The binder covered a mixed surface of its target, a bacterial DUF7660 domain-containing protein: a loop bearing an exposed tyrosine, a cluster of acidic side chains including the C-terminal glutamate, and a largely nonpolar patch between helices. The binder, an 82-residue minibinder, met this surface with three strands and two helices.

Target sequence: MKLHDLLESVTDEQSFLAFVEALREDREIDATAEKASPSSPYGPTQGGWENVTIESFLESACSWAEDTGFGESQNLSDASPWRKFATFLYLGKIYE

Starting binder sequence: GPLDIEVDAKIRADRIEVVFRRGGKERLLTLKRDENPREYRRIKDRRREIWRDDSLSFEEKPRKLKRAIYEYLKDEALALFQ

Co-folded model of the target and the binder:
């Protein structure tokens, strides 16, 4: 199941923690692949990670939240807080 | 684009780092906020606009942003490969 598909299934604490574990594993697989065959530091990694430091990950998640009203523009206003928080973390990976 | 130029970008609080790729070669363009305030703002505003567009999937948004950045910086990109 793709990471994005798992994100859409987040509804509670248990599904949120399952998503976060999948995100952690996704990062670990990506870091292993990048060690073997490094990508340019200015583009995404092979696994699609735009932000590979704690600082850039958090900055990008916060930028997405500011730009979209914490996902309001993406119909997250009525979503579970667990889904909103999972989306925030996912955007830390992918937000340019 | 028609010249096979690929674009990637990272938008930071103080600058935008853009890489252009063509034929296995990379060229970097850095747009510092304090030196390029209009271009910096234009690209950031475009990212915000794209990510607020609910008709676009999470996969479509990055592709559209890269295309927009290329169109905004086309002359600079072409000059970097001459």
């Amino acid at each position: 199941m793709k990471l994005h598909d798992l994100l859409e299934s987040v509804t509670d604490e248990q599904s949120f923690l399952a998503f976060v574990e999948a995100l952690r594993e996704d990062r670990e697989i990506d870091a292993t692949a990048e060690k073997a065959s490094p990508s340019s530091p200015y583009g995404p990694t092979q696994g699609g990670w735009e932000n590979v430091t704690i600082e850039s990950f958090l900055e990008s998640a916060c930028s997405w939240a500011e730009d979209t009203g914490f996902g309001e523009s993406q119909n997250l206003s009525d979503a579970s807080p667990w889904r909103k928080f999972a989306t925030f973390l996912y955007l830390g990976k992918i937000y340019e | 684009g028609p010249l096979d130029i690929e674009v990637d970008a990272k938008i930071r609080a103080d600058r935008i780092e853009v890489v252009f790729r063509r034929g296995g070669k990379e060229r970097l363009l850095t747009l510092k906020r304090d030196e390029n305030p209009r271009e910096y703002r234009r690209i950031k505003d475009r990212r915000r606009e794209i990510w607020r567009d609910d008709s676009l999937s999470f996969e479509e948004k990055p592709r559209k942003l890269k295309r927009a950045i290329y169109e905004y910086l086309k002359d600079e990109a072409l000059a970097l490969f001459q």

All structures were computed, and effects on binding were inferred from those models rather than measured. Each mutant was built on the working design, the best found up to that point, and compared with it. Changes always refer to binder residues.

The predicted binding outcome for R47N/F58M, relative to the starting design, was a large loss. In the binder's first helix, R47 had formed a salt bridge with target D67, lain against Y95 and E96, and hydrogen-bonded to the E96 backbone. In the second helix, F58 had rested on target H4, Y90 and L91. The mutant could not be placed reliably on the target, so its contacts were unknown, but it had given up both a positive charge and an aromatic ring.

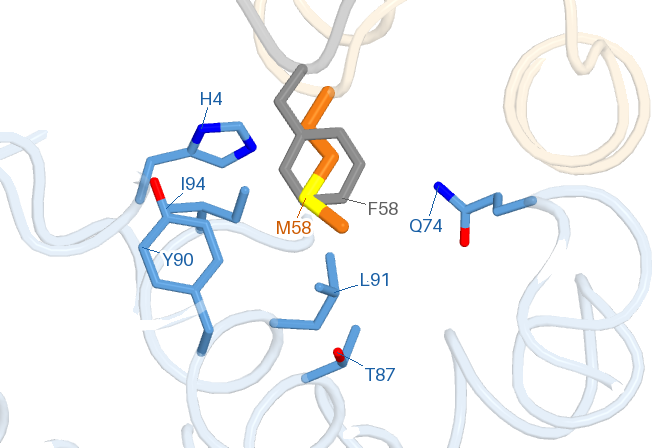
F58M beside target H4, Y90, L91 and I94, with the old side chain gray, the new one orange and target residues blue. Here and below, any dashes link polar atoms that lie close in one sampled model; the text goes by what most predictions agree on, which may be fewer bonds.

In the A9L/K10I mutant, predicted recognition of the target was much poorer than in the working design. Position 9, in the first strand, only grazed the target with either side chain. K10 had formed a salt bridge with target E50 and hydrogen bonds to the G43 and E50 backbones, whereas isoleucine kept only the contact with Y42. Losing the lysine's amino group was the likelier cause.

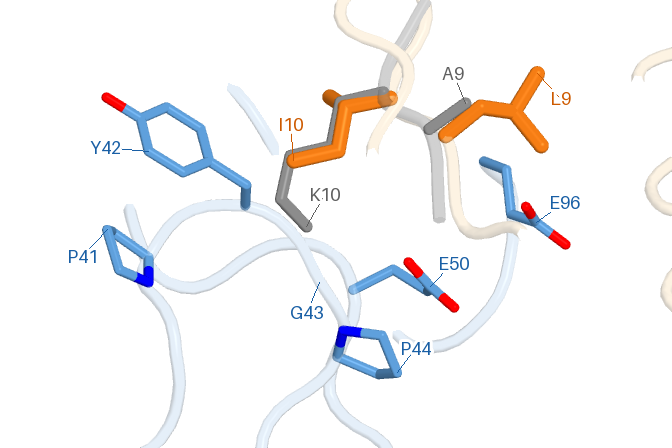
K10I and A9L near target Y42, G43, E50 and E96.

With R12T/R52Y present, the binder's modelled hold on the target loosened greatly. R12, in the first strand, had hydrogen-bonded to target N51, while R52, in the first helix, had bonded to the target's D67 backbone and leaned on S73. No dependable model of the complex emerged, and the effects of removing the two arginines could not be separated.

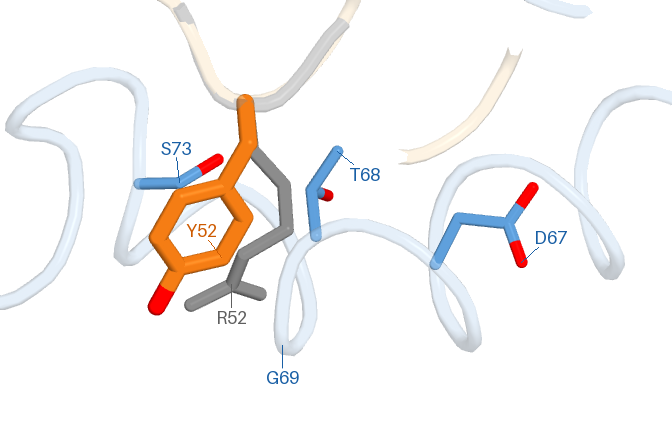
R52Y beside target D67, T68 and S73.

When R48A/K61S was set against the working design, its predicted binding proved superior. Alanine at 48, in the first helix, still touched target D67, as the arginine had. K61, in the second helix, had only brushed target Q74, and serine made no lasting contact. Nearby, binder F58 gained a contact with target I94. Trimming two long side chains may have let the helices settle more closely, though the contacts explained little. This mutant became the working design.

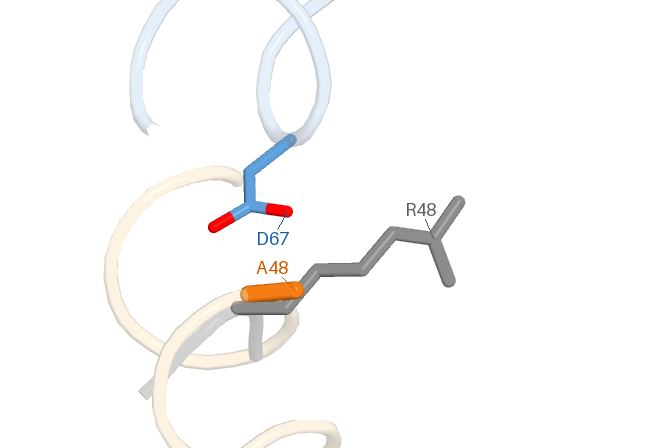
R48A beside target D67.

The R12K/D54Q mutant lost predicted affinity. Lysine kept the charge at 12 but lost the hydrogen bond to target N51 and merely skimmed E59, suggesting that arginine's reach or bonding geometry mattered. In the binder loop following the first helix, glutamine at 54 improved on the aspartate's marginal contacts, bonding to target N75 and the S73 backbone, yet the pair still fell short.

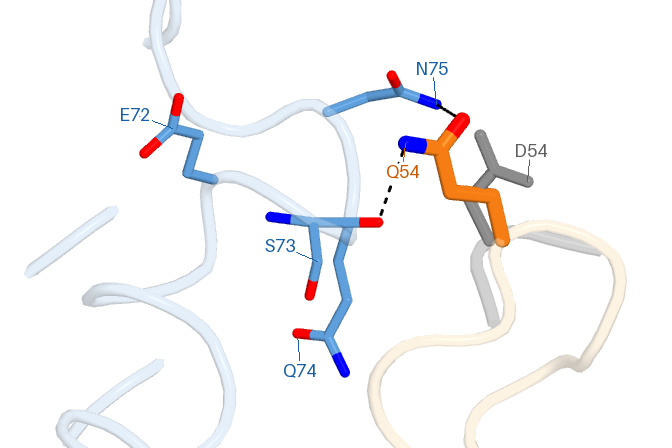
D54Q beside target S73, Q74 and N75.

For K10R/K66M, the computed binding outcome was roughly a wash. Arginine at 10 exchanged the lysine's bonds with target E50 for hydrogen bonds to the P41 and G43 backbones, while lying against Y42 and E50. Methionine at 66, in the second helix, touched target E96 more fully than lysine had, and binder T30 bonded to target Y42, but binder I11 lost its packing against E96. These exchanges apparently balanced, and neither change was kept.

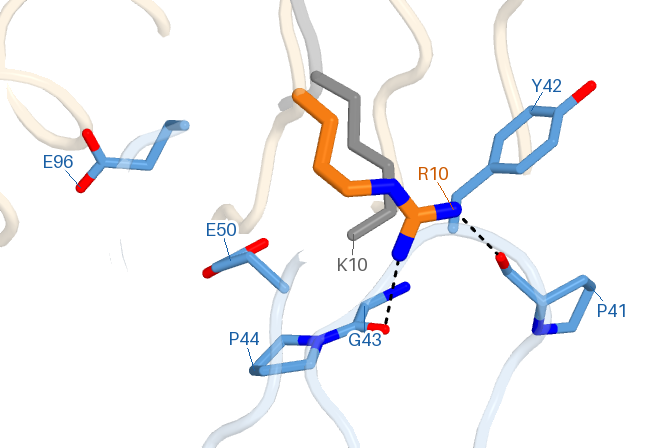
K10R near target P41, Y42, G43 and E50.

Recognition of the target by I11A/R52W was predicted to be far poorer. Alanine at 11 preserved the first strand's backbone hydrogen bond with target E96 but lost the isoleucine's packing there. Tryptophan at 52 spread over target D67, T68 and S73 without the arginine's bond to the D67 backbone. Although binder W51 also gained contacts, the added surface seemingly could not replace what was lost.

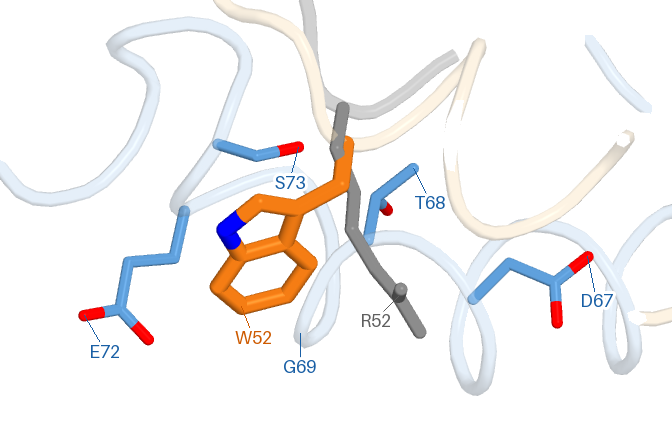
R52W beside target D67, T68 and S73.

Once I11H/R21K was introduced, the predicted hold weakened sharply. Histidine still lay against target E96 and bonded to its backbone, but the backbone-to-backbone bond made by I11 was gone. In the second strand, R21 had only grazed target S40 and G43, and lysine made no regular contact. Binder R12 also lost its bond to target N51, hinting that the first strand had shifted.

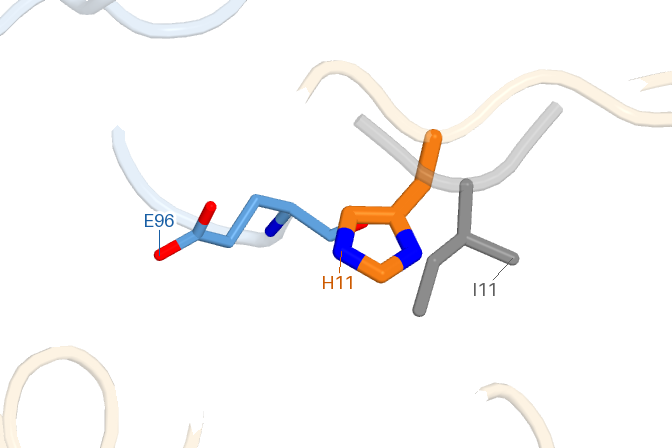
I11H beside target E96.

Compared with the working design, R12H/R47E was far inferior in modelled binding. Histidine at 12 no longer engaged the target. Glutamate at 47 kept the contact with target Y95 but placed a negative charge beside D67 and E96, where arginine had been complementary. Repulsion probably contributed, and new contacts elsewhere, including a salt bridge from binder K44 to target D67, did not compensate.

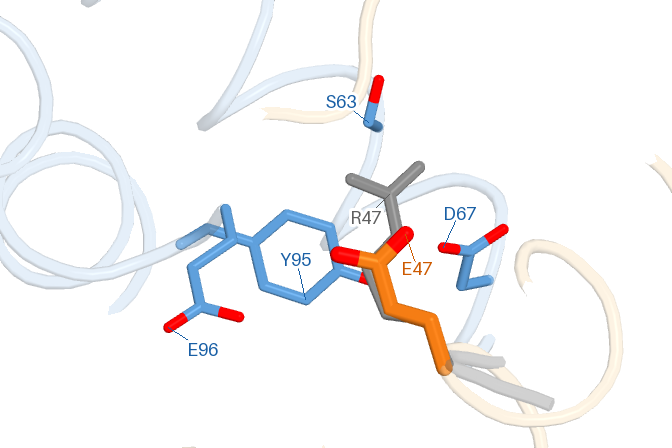
R47E near target D67, Y95 and E96.

The V19I/W51F mutant was predicted to lose much affinity. Isoleucine at 19, in the second strand, touched target Y42 as valine had. Phenylalanine at 51, in the first helix, retained the tryptophan's contacts with target L91 and Y95 and its backbone bond to Q74. These local contacts did not explain the result. However, binder I11, R12 and A13 lost interactions with target E96, N51 and E59, respectively, so altered bulk may have changed how the binder sat.

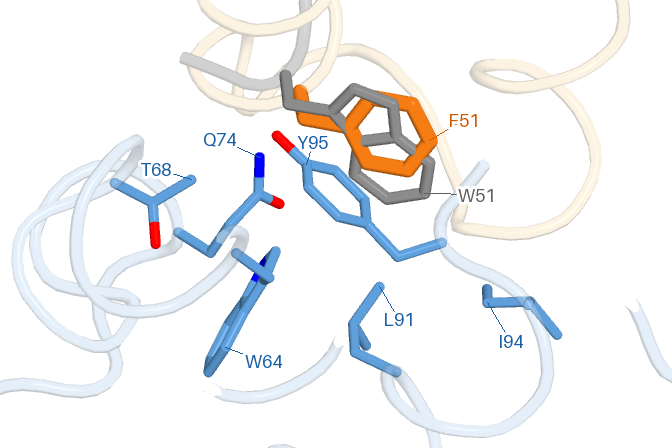
W51F near target Q74, L91 and Y95.

The expected binding outcome for R12M/L28S was a loss. Methionine could not reproduce the arginine's hydrogen bond to target N51, and serine at 28, in the third strand, gave up the leucine's contact with target Y42. Binder K10 also left Y42, and binder A13 lost its backbone bond to target E59. Both the polar attachment and the nonpolar cover of the tyrosine had thus been reduced.

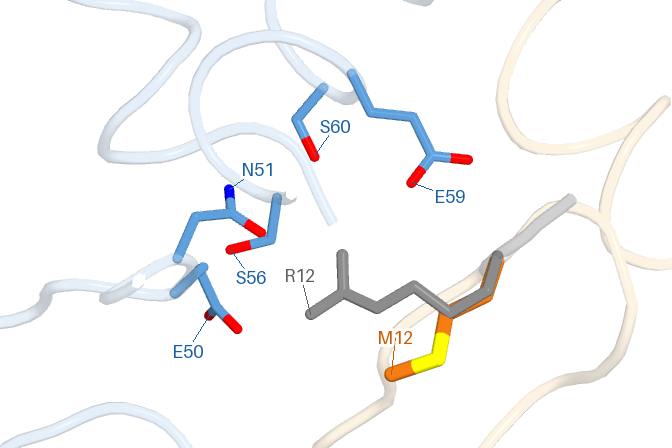
R12M near target E50, N51 and E59.

In D54E/L65H, modelled recognition was poorer than in the working design. The longer glutamate at 54 reached target S73 but formed no hydrogen bond. Histidine at 65, in the second helix, scarcely met target E96, against which leucine had rested, and binder I11 lost its packing there too. Looser enclosure of the target's terminal residue was a plausible cause.

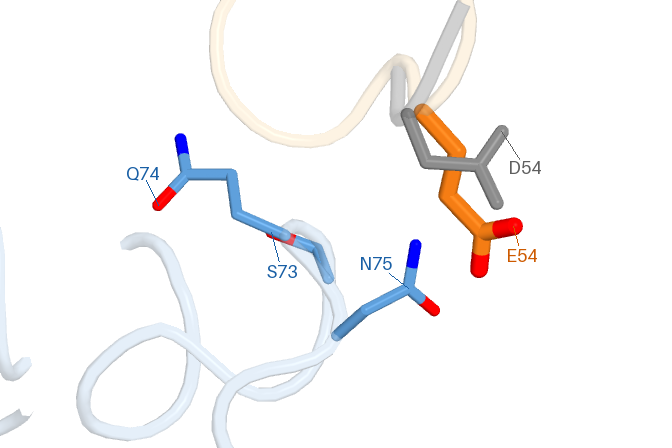
D54E beside target S73, Q74 and N75.

With R21K/R47L, the binder's computed grip slackened considerably. Position 21 remained marginal, just brushing target S40. Leucine at 47 kept the contact with target Y95 but lost the salt bridge to D67 and the interactions with E96, while binder D8 and I11 lost packing against target P44 and E96. Nonpolar bulk appeared to replace only part of the arginine's role.

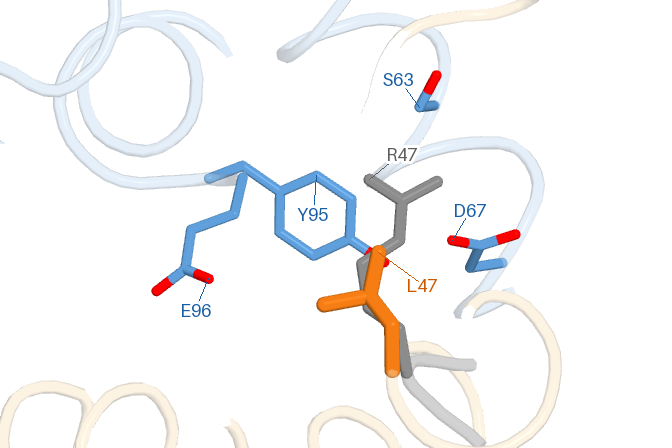
R47L near target D67, Y95 and E96.

Set beside the working design, D54Q/F58Q showed greatly inferior predicted binding. Glutamine at 54 again bonded to the target's S73 backbone. F58 had been nestled among target H4, Q74, T87, Y90, L91 and I94, whereas glutamine only skirted H4, Y90 and I94. A flexible, polar side chain was probably a poor substitute for a ring on this largely hydrophobic patch.

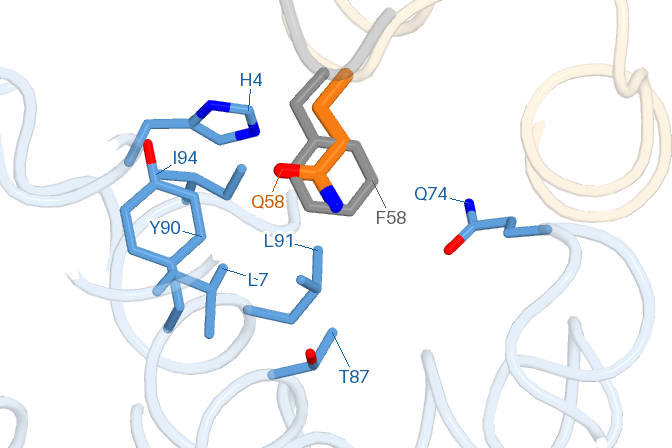
F58Q near target H4, Y90, L91 and I94.

The E26L/P62K mutant gained substantially in predicted affinity. P62, in the second helix, had hardly reached target E96. Lysine there formed salt bridges with both E50 and E96 and a hydrogen bond to the I94 backbone, supplying positive charge between the target's acidic groups. In the third strand, leucine at 26 replaced a hydrogen bond to target S40 with packing. Binder R21 now bonded to S40, while binder L28 and T30 gained contacts with target P41 and Y42. Both changes were carried forward into the working design.

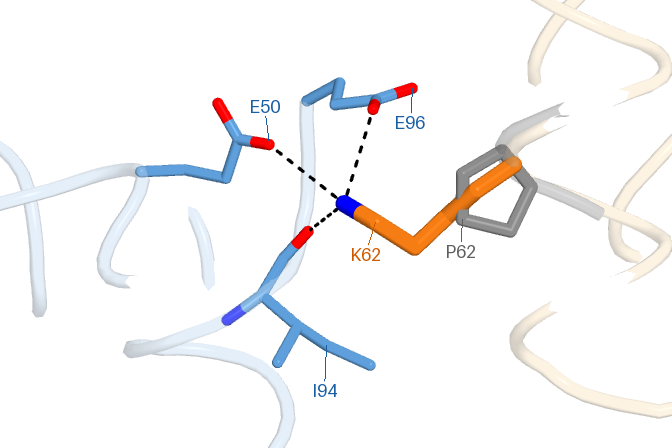
P62K near target E50, I94 and E96.

For E17F/R21A, the predicted binding outcome was a loss. Phenylalanine at 17, in the second strand, lay against target Y42 as glutamate had, while alanine at 21 removed the hydrogen bond to target S40. Binder L28 and T30 also lost their recently acquired contacts with target P41 and Y42, suggesting that these interactions along the target loop supported one another.

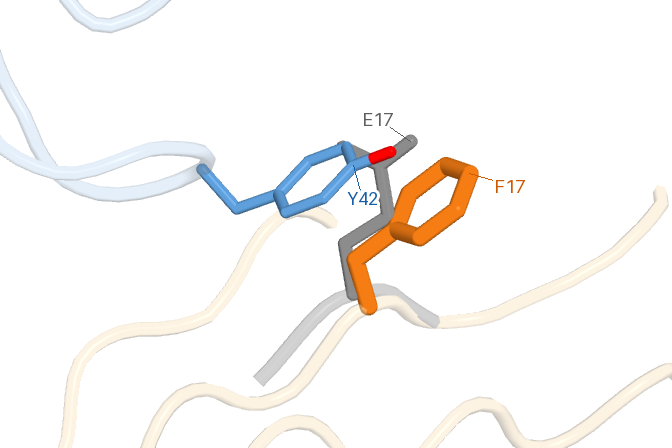
E17F beside target Y42.

In A13D/L26E, predicted recognition was about equal to that of the working design. Aspartate at 13, in the loop after the first strand, kept the backbone bond to target E59 and added packing, but brought like charges together. Restoring glutamate at 26 restored its bond to target S40. This suggested that K62 accounted for most of the earlier gain, although A13D could have masked an effect at 26. Neither change was retained.

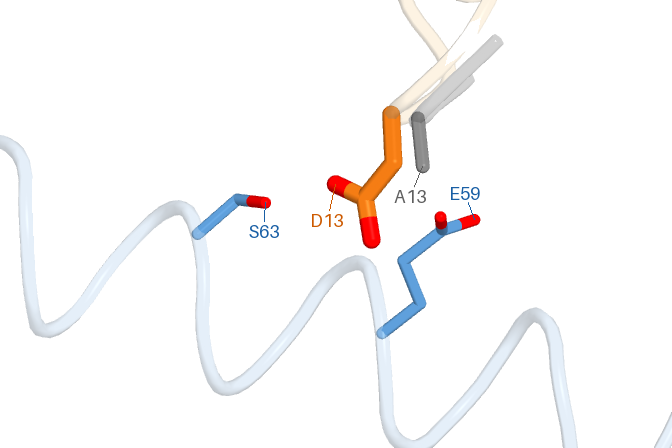
A13D beside target E59 and S63.

Given D8F/K62L, the modelled hold on the target loosened greatly. Phenylalanine at 8, in the first strand, touched target G43 and P44 as aspartate had. Leucine at 62 still lay against target E96 but lost both salt bridges and the bond to the I94 backbone. Binder K10 and R12 also lost contacts with target Y42, G43 and N51. The result was consistent with a need for charge at 62, though D8F may have contributed.

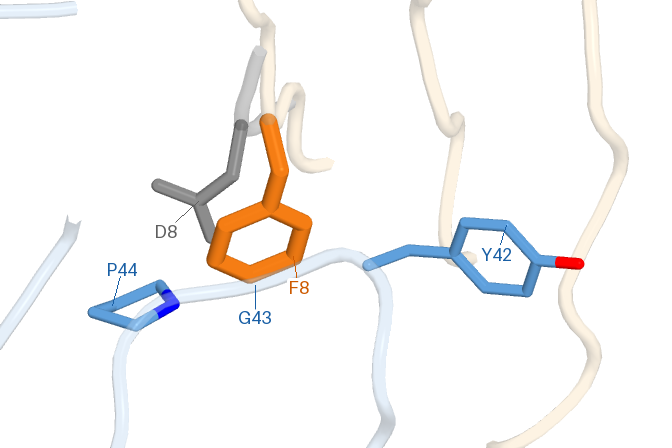
D8F beside target Y42, G43 and P44.

The best design overall carried E26L/R48A/K61S/P62K. It was predicted to bind far better than the starting design, and its interface was modelled with confidence.

Final binder sequence: GPLDIEVDAKIRADRIEVVFRRGGKLRLLTLKRDENPREYRRIKDRRAEIWRDDSLSFEESKRKLKRAIYEYLKDEALALFQ

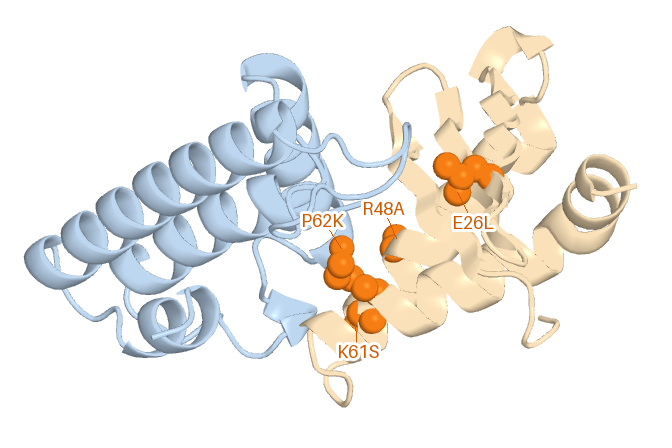
The final complex, with the target pale blue, the binder pale orange and side chains differing from the start as orange spheres.

Because changes were always paired, the preferences of individual positions remained inferences. Overall, the predictions favored long, positively charged side chains placed against the target's acidic groups: lysine at binder position 62 between E50 and E96, arginine at 47 by D67 and E96, and lysine or possibly arginine at 10 by E50. They also favored arginines at 12 and 52, bonding to target N51 and the D67 backbone. Charge was dispensable at 48 and 61, where small residues served.

The favored nonpolar contacts came from binder F58 and W51 on the target's patch around Y90, L91, I94 and Y95, from I11 and L65 around target E96, and from V19 and L28 against target Y42. Binder R21 appeared to help secure that loop through target S40, while position 26 accepted leucine or glutamate. The predictions argued against an acidic residue at 47, a polar one at 58, nonpolar replacements for the bonding lysines and arginines, and changes that disturbed the first strand's hydrogen bonds, even when they added contacts elsewhere.